Researcher: This site asks a binder to cover exposed aromatic and aliphatic side chains while accommodating the charged and polar groups among them. It lies across strands and loops of DNA-directed RNA polymerase subunit Rpo8 from Ignisphaera aggregans.

The target sequence is: MECGGDVVSVELKCSVSDVEDSYIPGVKIITMQCDRGQIKMDIHRDLNPVEKGGTINVGIYKYKPDYVKGVDFVAHGYVVTKRRQDGITKIYISLWGYIVIISTSDDTIESMFGPMDKVYIKLWK

The starting design, a 63-residue minibinder, is: MTVEEIIKELEKKGYTLSYHIAKIPPPYTDFLVFYKKDDEGAYALEVFVDKNGKPSYKLLRLN

Predicted structure:
């Protein structure tokens, strides 16, 4: 029996554990430790709302979410693939050249996404 | 064409490999992201390689 029906969104509370430079100039790779997993993502430095040690909410949606224009980070993309090993699922998302990797043991999050699904990523405080 | 050959050809054209994700679902086997900067701007190139070794390219402007 399906638990909770169809899941179309997930929101996580995250702390930024690392910020490093990408091969792409002007782009940072932020690593976030969240209540339901880890998120590692490329983000342009001018759009990055957080620094190491900061906190941020992250939403992943299969629809375009509401957001505060000029304040929230929102980007559209698609799921490239997902992999499961040792109870950890890695979900690879492209924001059209910028990569997001979600690592989670949460089966609700794992079951939400399939390859080539369209998704939105939102970061807000 | 193998993934390694695709990488070498794009590197000769000035692209730097940023990501390589193997074992992606059919009809593809590999997903690659390359970066390049020239006088006109900065670019990402997304590449899906199918099971026959045929690449599909999407060029994206990053600025």
């Amino acid at each position: 029996m399906e638990c909770g029906g169809d899941v179309v969104s997930v929101e996580l509370k995250c702390s930024v554990s690392d910020v490093e430079d990408s091969y792409i100039p002007g782009v940072k790779i932020i690593t976030m430790q969240c209540d339901r997993g880890q998120i590692k993502m490329d983000i342009h430095r001018d759009l990055n709302p957080v620094e190491k040690g900061g906190t941020i909410n992250v939403g992943i949606y299969k629809y375009k979410p509401d957001y505060v224009k000029g304040v929230d980070f929102v980007a559209h993309g698609y799921v490239v693939t997902k992999r499961r090993q040792d109870g950890i699922t890695k979900i690879y998302i492209s924001l059209w050249g910028y990569i997001v990797i979600i690592s989670t043991s949460d089966d609700t999050i794992e079951s939400m996404f399939g390859p080539m699904d369209k998704v939105y990523i939102k970061l807000w405080k | 064409m193998t993934v390694e050959e695709i990488i070498k050809e794009l590197e000769k054209k000035g692209y730097t490999l940023s990501y390589h994700i193997a074992k992606i679902p059919p009809p593809y086997t590999d997903f690659l992201v390359f970066y390049k900067k020239d006088d006109e701007g900065a670019y990402a190139l997304e590449v899906f390689v199918d099971k026959n070794g045929k690449p599909s390219y999407k060029l994206l402007r990053l600025n």

Modeller: All the structures and binding effects here are computed rather than measured, and may be mistaken. Each variant is built on and compared with the best design so far, the reference.

Researcher: Binder Phe31, on the second strand, rests against target Val80. Is Phe31Val a gain or a loss for binding?

Modeller: A predicted loss, so the reference stays. The variant has no reliably modelled placement, leaving only the inference that valine is too short to fill the ring's space.

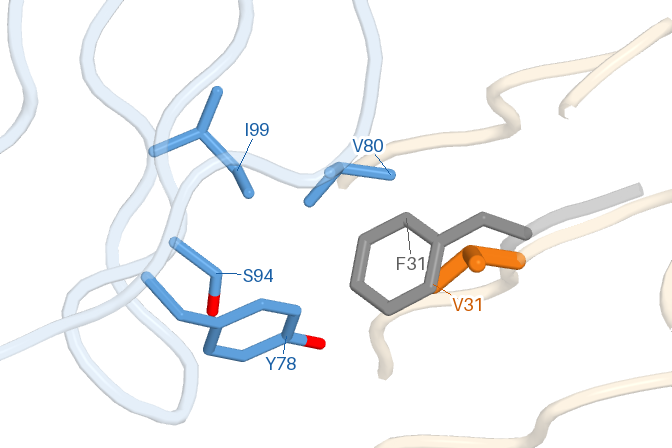
Phe31Val near target Tyr78, Val80, Ser94 and Ile99, with the old side chain gray, the new one orange and target residues blue. In every panel, a dashed line is a polar contact in that particular model; the text goes by what most predictions agree on, which may be fewer bonds.

Researcher: Binder Ala22 makes a backbone hydrogen bond to target Arg83, and binder Pro25, in the following loop, touches target Thr81 and Pro115. What affinity change is expected for Ala22Pro with Pro25Ser?

Modeller: A large increase, and this becomes the reference. The new proline keeps the backbone bond, while the serine lies against target Pro115. Proline may steady the first strand's end while serine relaxes the loop, but neither swap can be credited alone.

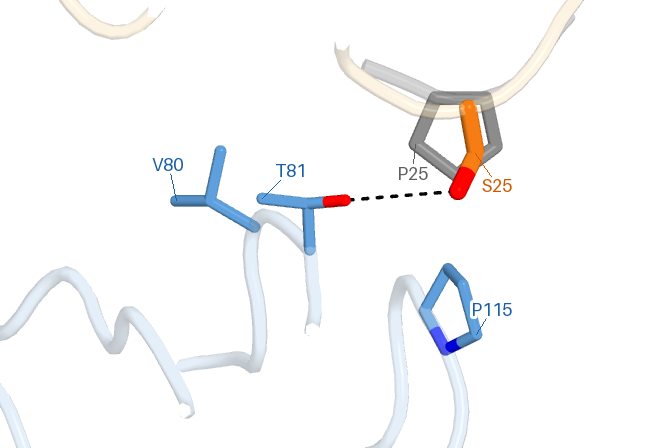
Pro25Ser beside target Val80, Thr81 and Pro115.

Researcher: In that loop, binder Lys23 only grazes target Arg83. Suppose Lys23Glu were present. Would this be a poorer binder?

Modeller: No, it is predicted to be about as good, and the reference keeps lysine. Glutamate also just grazes the arginine, perhaps too loosely for charge to matter. Binder Ser25 gains a backbone hydrogen bond to target Thr81, while binder Glu46 loses its packing against target Gly97.

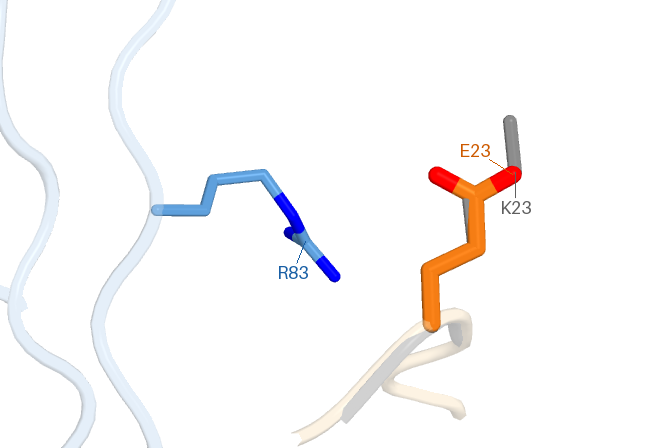
Lys23Glu beside target Arg83.

Researcher: Next along the loop, binder Ile24 leans on target Thr81. What is the effect of Ile24Gln on binding, in brief?

Modeller: Strongly negative in the prediction, so isoleucine stays. No dependable bound structure emerges. A polar amide may be a poor substitute for hydrocarbon against threonine's methyl group.

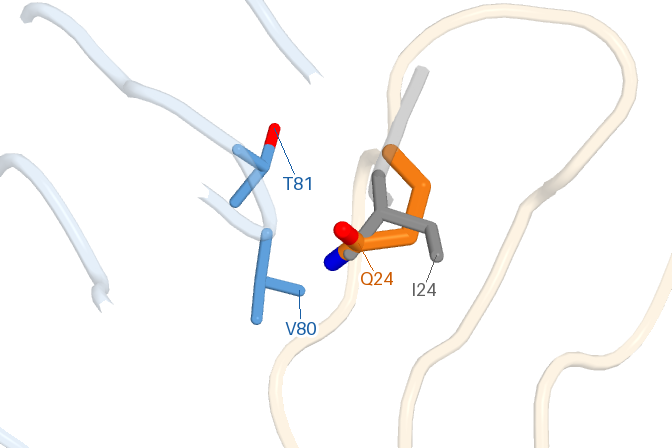
Ile24Gln near target Val80 and Thr81.

Researcher: Binder Leu60, on the fourth strand, contacts target Trp96. Does Leu60Asn come out as a gain or a loss?

Modeller: A predicted gain, and it is carried forward. Asparagine still touches the tryptophan and adds a hydrogen bond to its backbone, plausibly the source of the benefit. Binder Ser25 gains a backbone bond to target Thr81, and binder Glu46 trades its bond to target Gly97's backbone for packing against target Tyr78.

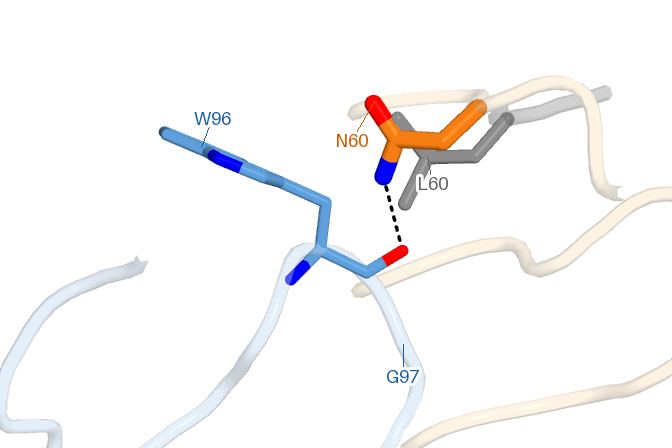
Leu60Asn beside target Trp96 and Gly97.

Researcher: On the binder's first and second strands, Ile21 meets target Tyr92 and Tyr35 covers target Ile24 and Pro25. How is affinity expected to change with Ile21Met and Tyr35Leu?

Modeller: It is expected to fall sharply, and neither is kept. Methionine adds target Val80, while leucine shifts to target Tyr23 and Ile24, leaving the proline. Binder Tyr19 also loses its hydrogen bond and packing with target Asp42. Those losses may outweigh the additions, though either swap could be responsible.

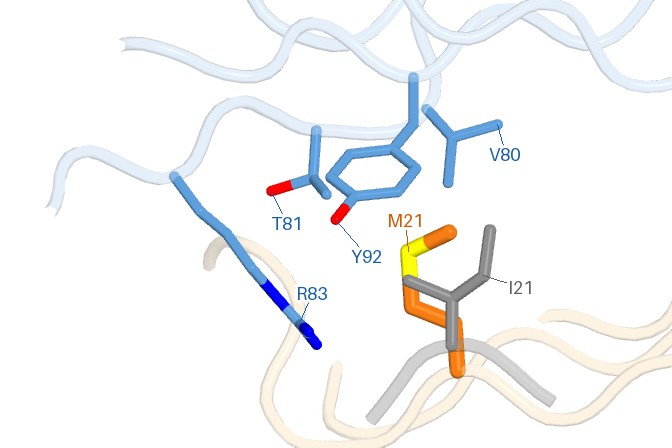
Ile21Met among target Val80, Thr81, Arg83 and Tyr92.

Researcher: Binder Val33 touches target Gly97 and Ile99, binder Phe48 touches target Tyr78 and Val80, and binder Leu62 touches target Tyr98. Would Val33Ile, Phe48Asp and Leu62Ile together make a poorer binder?

Modeller: Yes, a far poorer one by prediction, so the reference stands. Binder Ile33 keeps the same partners, but Asp48 has no stable contact and Ile62 only skims the target. Putting a charge where a ring covered nonpolar surface is a likely cost, although this variant does not isolate it.

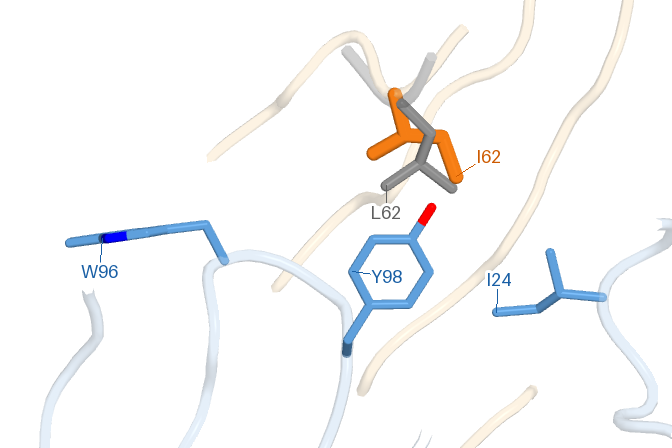
Leu62Ile near target Ile24, Trp96 and Tyr98.

Researcher: Back in the binder's loop, Lys23 brushes target Arg83 and Ile24 rests on target Thr81. What is the effect of Lys23Tyr with Ile24Ala?

Modeller: Strongly negative, as computed, and both are dropped. Tyrosine settles against the arginine, but alanine hardly reaches the threonine, and binder Pro22 loses its backbone bond to target Arg83. The loop may need isoleucine's nonpolar bulk, which would also fit Ile24Gln.

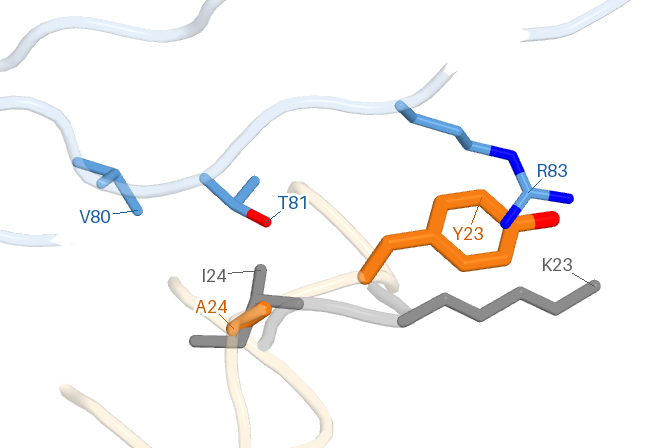
Lys23Tyr and Ile24Ala beside target Val80, Thr81 and Arg83.

Researcher: Binder Glu46, on the third strand, hydrogen-bonds to target Tyr78 and Ser94 and lies against target Trp96 and Gly97. Is Glu46Arg, with Lys23Met at the light contact to target Arg83, a gain or a loss?

Modeller: A large predicted loss, leaving the reference unchanged. The binder cannot be placed with confidence. Arginine is longer and cannot accept hydrogen bonds from those hydroxyls as glutamate does, a plausible cause, though methionine may contribute.

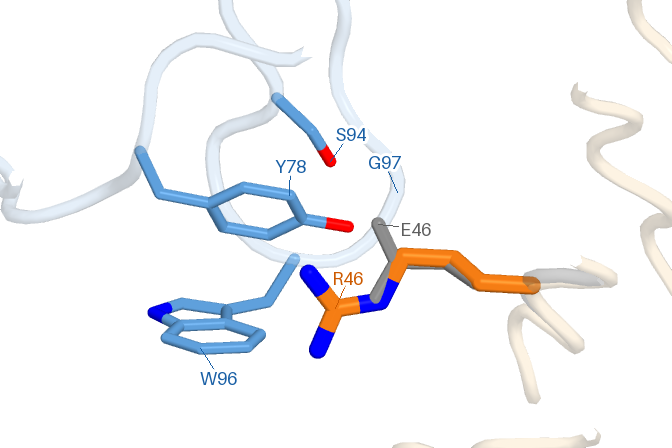
Glu46Arg, laid onto the earlier design's pose, with target Tyr78, Ser94, Trp96 and Gly97.

Researcher: Binder Tyr19, on the first strand, hydrogen-bonds to target Asp42 and touches target Ile99. Binder Tyr15 has no lasting contact, and binder Lys58 grazes target Trp96. What affinity change is expected from Tyr15Phe, Tyr19Arg and Lys58Tyr?

Modeller: A large decrease, so none is kept. Arginine forms a salt bridge with the aspartate and still meets the isoleucine, while neither new ring engages the target. Binder Phe48 loses target Val80. The contacts do not clearly explain so large a drop.

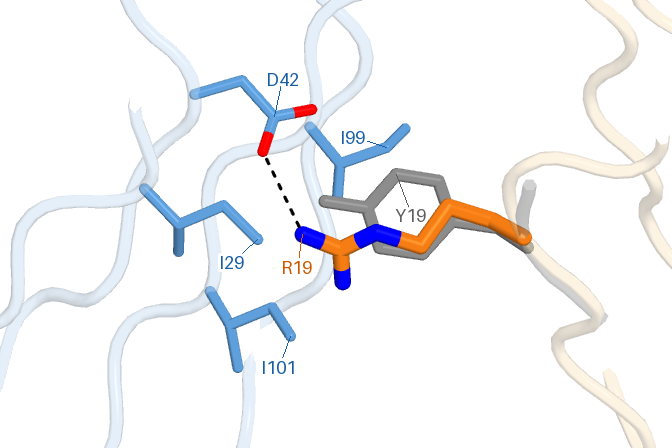
Tyr19Arg among target Ile29, Asp42, Ile99 and Ile101.

Researcher: Binder Ser18, on the first strand, has no steady partner, binder Lys23 skims target Arg83, and binder Leu62 meets target Tyr98. Suppose Ser18Val, Lys23Glu and Leu62Ile were present. Would binding be poorer?

Modeller: No, it is predicted to be better, and all three enter the reference. Valine nestles against target Tyr23 and Ile24, the other two keep their predecessors' contacts, and binder Phe31 gains target Ile99. Added hydrophobic coverage by valine is a reasonable explanation, but that swap is not tested alone.

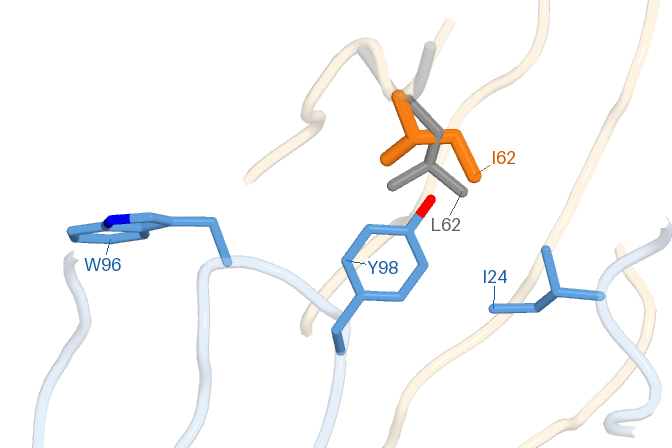
Leu62Ile with target Ile24, Trp96 and Tyr98.

Researcher: Binder Phe48, on the third strand, now spans target Tyr78, Val80 and Met116. What is the effect of Phe48Leu?

Modeller: Negative, by prediction, so phenylalanine stays. Leucine retains only a faint touch on target Tyr78, and contacts shift elsewhere. Being hydrophobic seems insufficient here, since bridging this patch probably takes a broad ring.

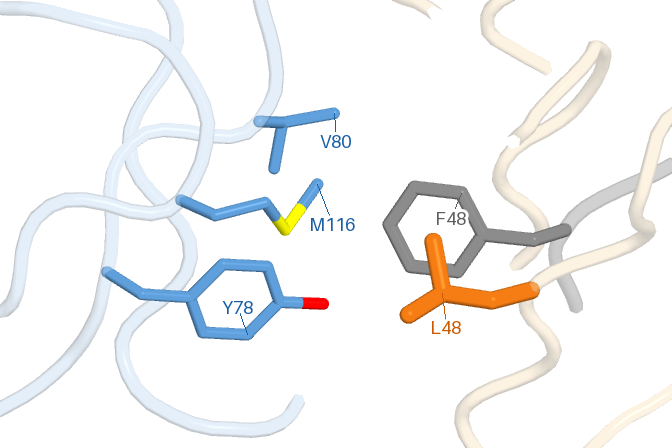
Phe48Leu beside target Tyr78, Val80 and Met116.

Researcher: Binder Leu17 brushes target Tyr23, binder Glu46 bonds to target Tyr78 and Ser94, and binder Phe48 covers that same patch. Are Leu17Val, Glu46Ser and Phe48Leu together a gain or a loss?

Modeller: A large predicted loss, and the reference holds. Valine makes no steady contact, serine just grazes target Trp96 and Gly97, and leucine meets only target Met116. Serine is probably too short for glutamate's hydrogen bonds, which may compound the loss of the ring.

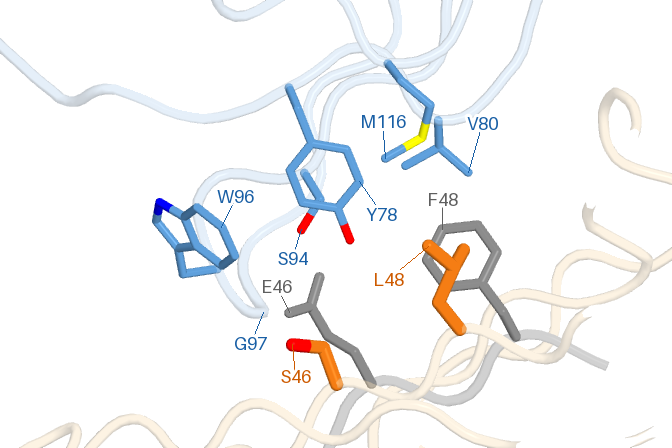
Glu46Ser and Phe48Leu with target Tyr78, Val80, Ser94, Trp96 and Met116.

Researcher: Binder Tyr19 engages target Asp42 and Ile99. What is the expected affinity change for Tyr19Val alone?

Modeller: A decrease, so tyrosine remains. Valine keeps the isoleucine contact but loses the aspartate, and binder Phe31 and Val33 both lose target Ile99. Tyrosine seems to suit this mixed surface by pairing a hydrogen-bonding tip with a ring that supports nearby packing.

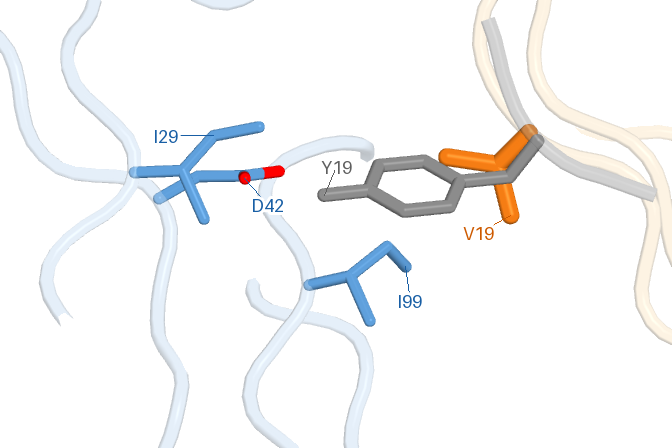
Tyr19Val near target Ile29, Asp42 and Ile99.

Researcher: Near that tyrosine, binder Val33 covers target Gly97 and Ile99, and binder Tyr35 covers target Ile24 and Pro25. Would Tyr19Arg, Val33Asn and Tyr35Met give a poorer binder?

Modeller: Yes, a much poorer one is predicted, and none carries forward. The placement is too uncertain for contacts to be read. Removing both rings and making the valine position polar may break up a continuous packing surface, but the swaps cannot be separated.

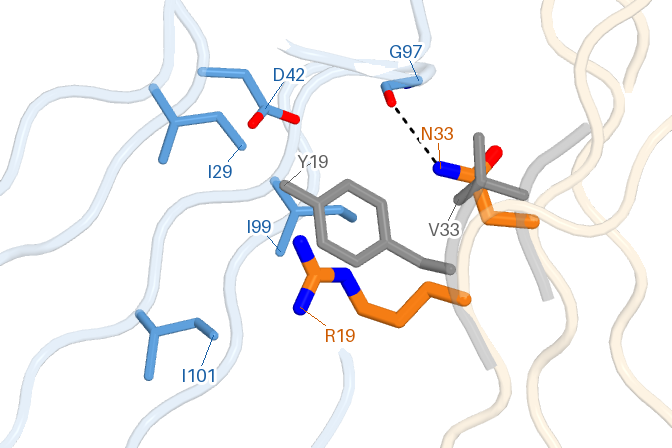
Tyr19Arg and Val33Asn near target Ile29, Asp42, Gly97 and Ile99.

Researcher: Binder Pro22 bonds through backbone to target Arg83, binder Ser25 hydrogen-bonds to target Thr81 and touches target Pro115, and binder Asn60 bonds to target Trp96's backbone. What is the effect of Pro22Gln, Ser25Trp and Asn60Tyr?

Modeller: Strongly negative, as modelled, so the reference stays. Glutamine and tryptophan keep the backbone bonds, and tryptophan spreads over target Val79 through Lys82, Gly114 and Pro115. Tyrosine touches target Trp96 without bonding to it. The wider contact may fail to repay the lost serine and asparagine hydrogen bonds or proline's rigidity.

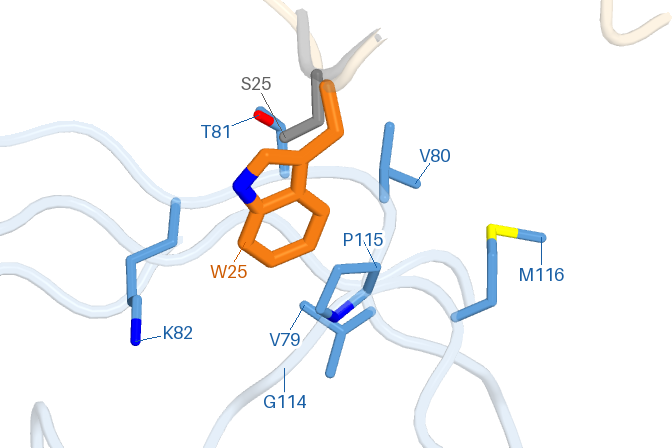
Ser25Trp among target Val79, Val80, Thr81, Lys82, Gly114 and Pro115.

Researcher: Binder Tyr35 lies across the target's loop at Ile24 and Pro25. Is Tyr35Val a gain or a loss?

Modeller: A large predicted loss, so tyrosine is retained. Valine reaches target Ile24 but misses target Pro25, as leucine did. Binder Phe31 loses target Ile99, although binder Thr16 gains a hydrogen bond to target Tyr23. Aromatic rings stack well on proline, which may be what this position needs.

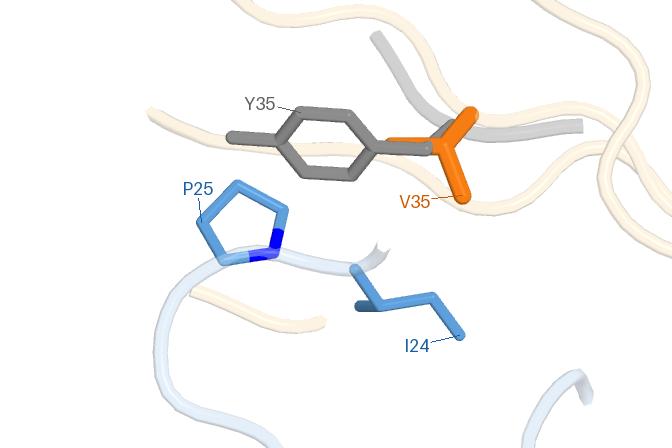
Tyr35Val beside target Ile24 and Pro25.

Researcher: Binder Glu23 makes only glancing contact with target Arg83. What affinity change is expected for Glu23Tyr?

Modeller: None to speak of, and the reference keeps glutamate. Tyrosine merely brushes target Thr81 and Arg83, suggesting that this side chain contributes little to the interface.

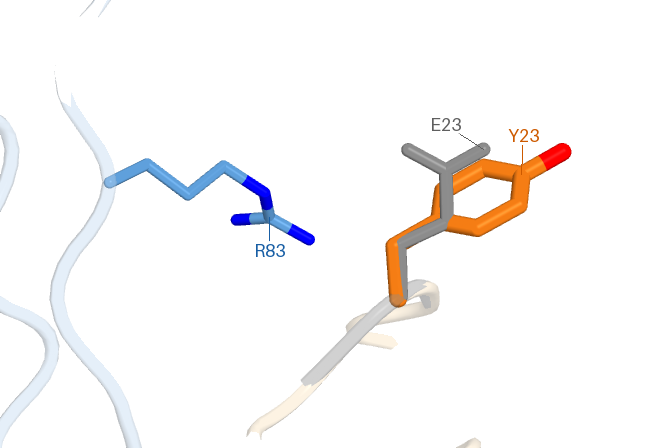
Glu23Tyr beside target Arg83.

Researcher: Which design is best overall?

Modeller: The one carrying Ser18Val, Ala22Pro, Lys23Glu, Pro25Ser, Leu60Asn and Leu62Ile. It is predicted to bind far better than the start, with a confidently modelled interface.

Its sequence is: MTVEEIIKELEKKGYTLVYHIPEISPPYTDFLVFYKKDDEGAYALEVFVDKNGKPSYKLNRIN

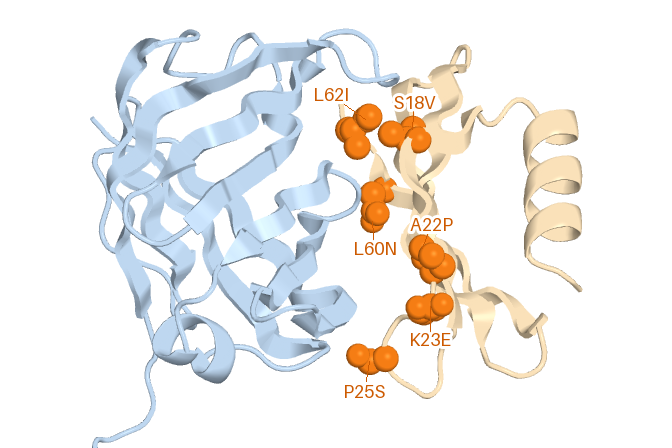
The whole final complex, with the target pale blue, the binder pale orange and side chains that differ from the start as orange spheres.

Researcher: What does this target want from a binder?

Modeller: The predictions favor broad nonpolar contacts around well-placed hydrogen bonds. Single swaps support binder Phe31 over target Val80 and Ile99, binder Phe48 across target Tyr78, Val80 and Met116, binder Tyr35 on target Ile24 and Pro25, and binder Ile24 against target Thr81. They also support binder Tyr19 reaching target Asp42 and binder Asn60 bonding to target Trp96's backbone.

Combined swaps suggest, less directly, a carboxylate at binder position 46 for target Tyr78 and Ser94, a small hydrophobic side chain at binder position 18 for target Tyr23 and Ile24, and binder Pro22 with Ser25 along target Arg83 and Thr81. Binder position 23 appears tolerant of lysine, glutamate or tyrosine.

The predictions disfavor shrinking the interface rings, putting polar groups at the nonpolar contacts, and giving up fitted hydrogen bonds for extra bulk.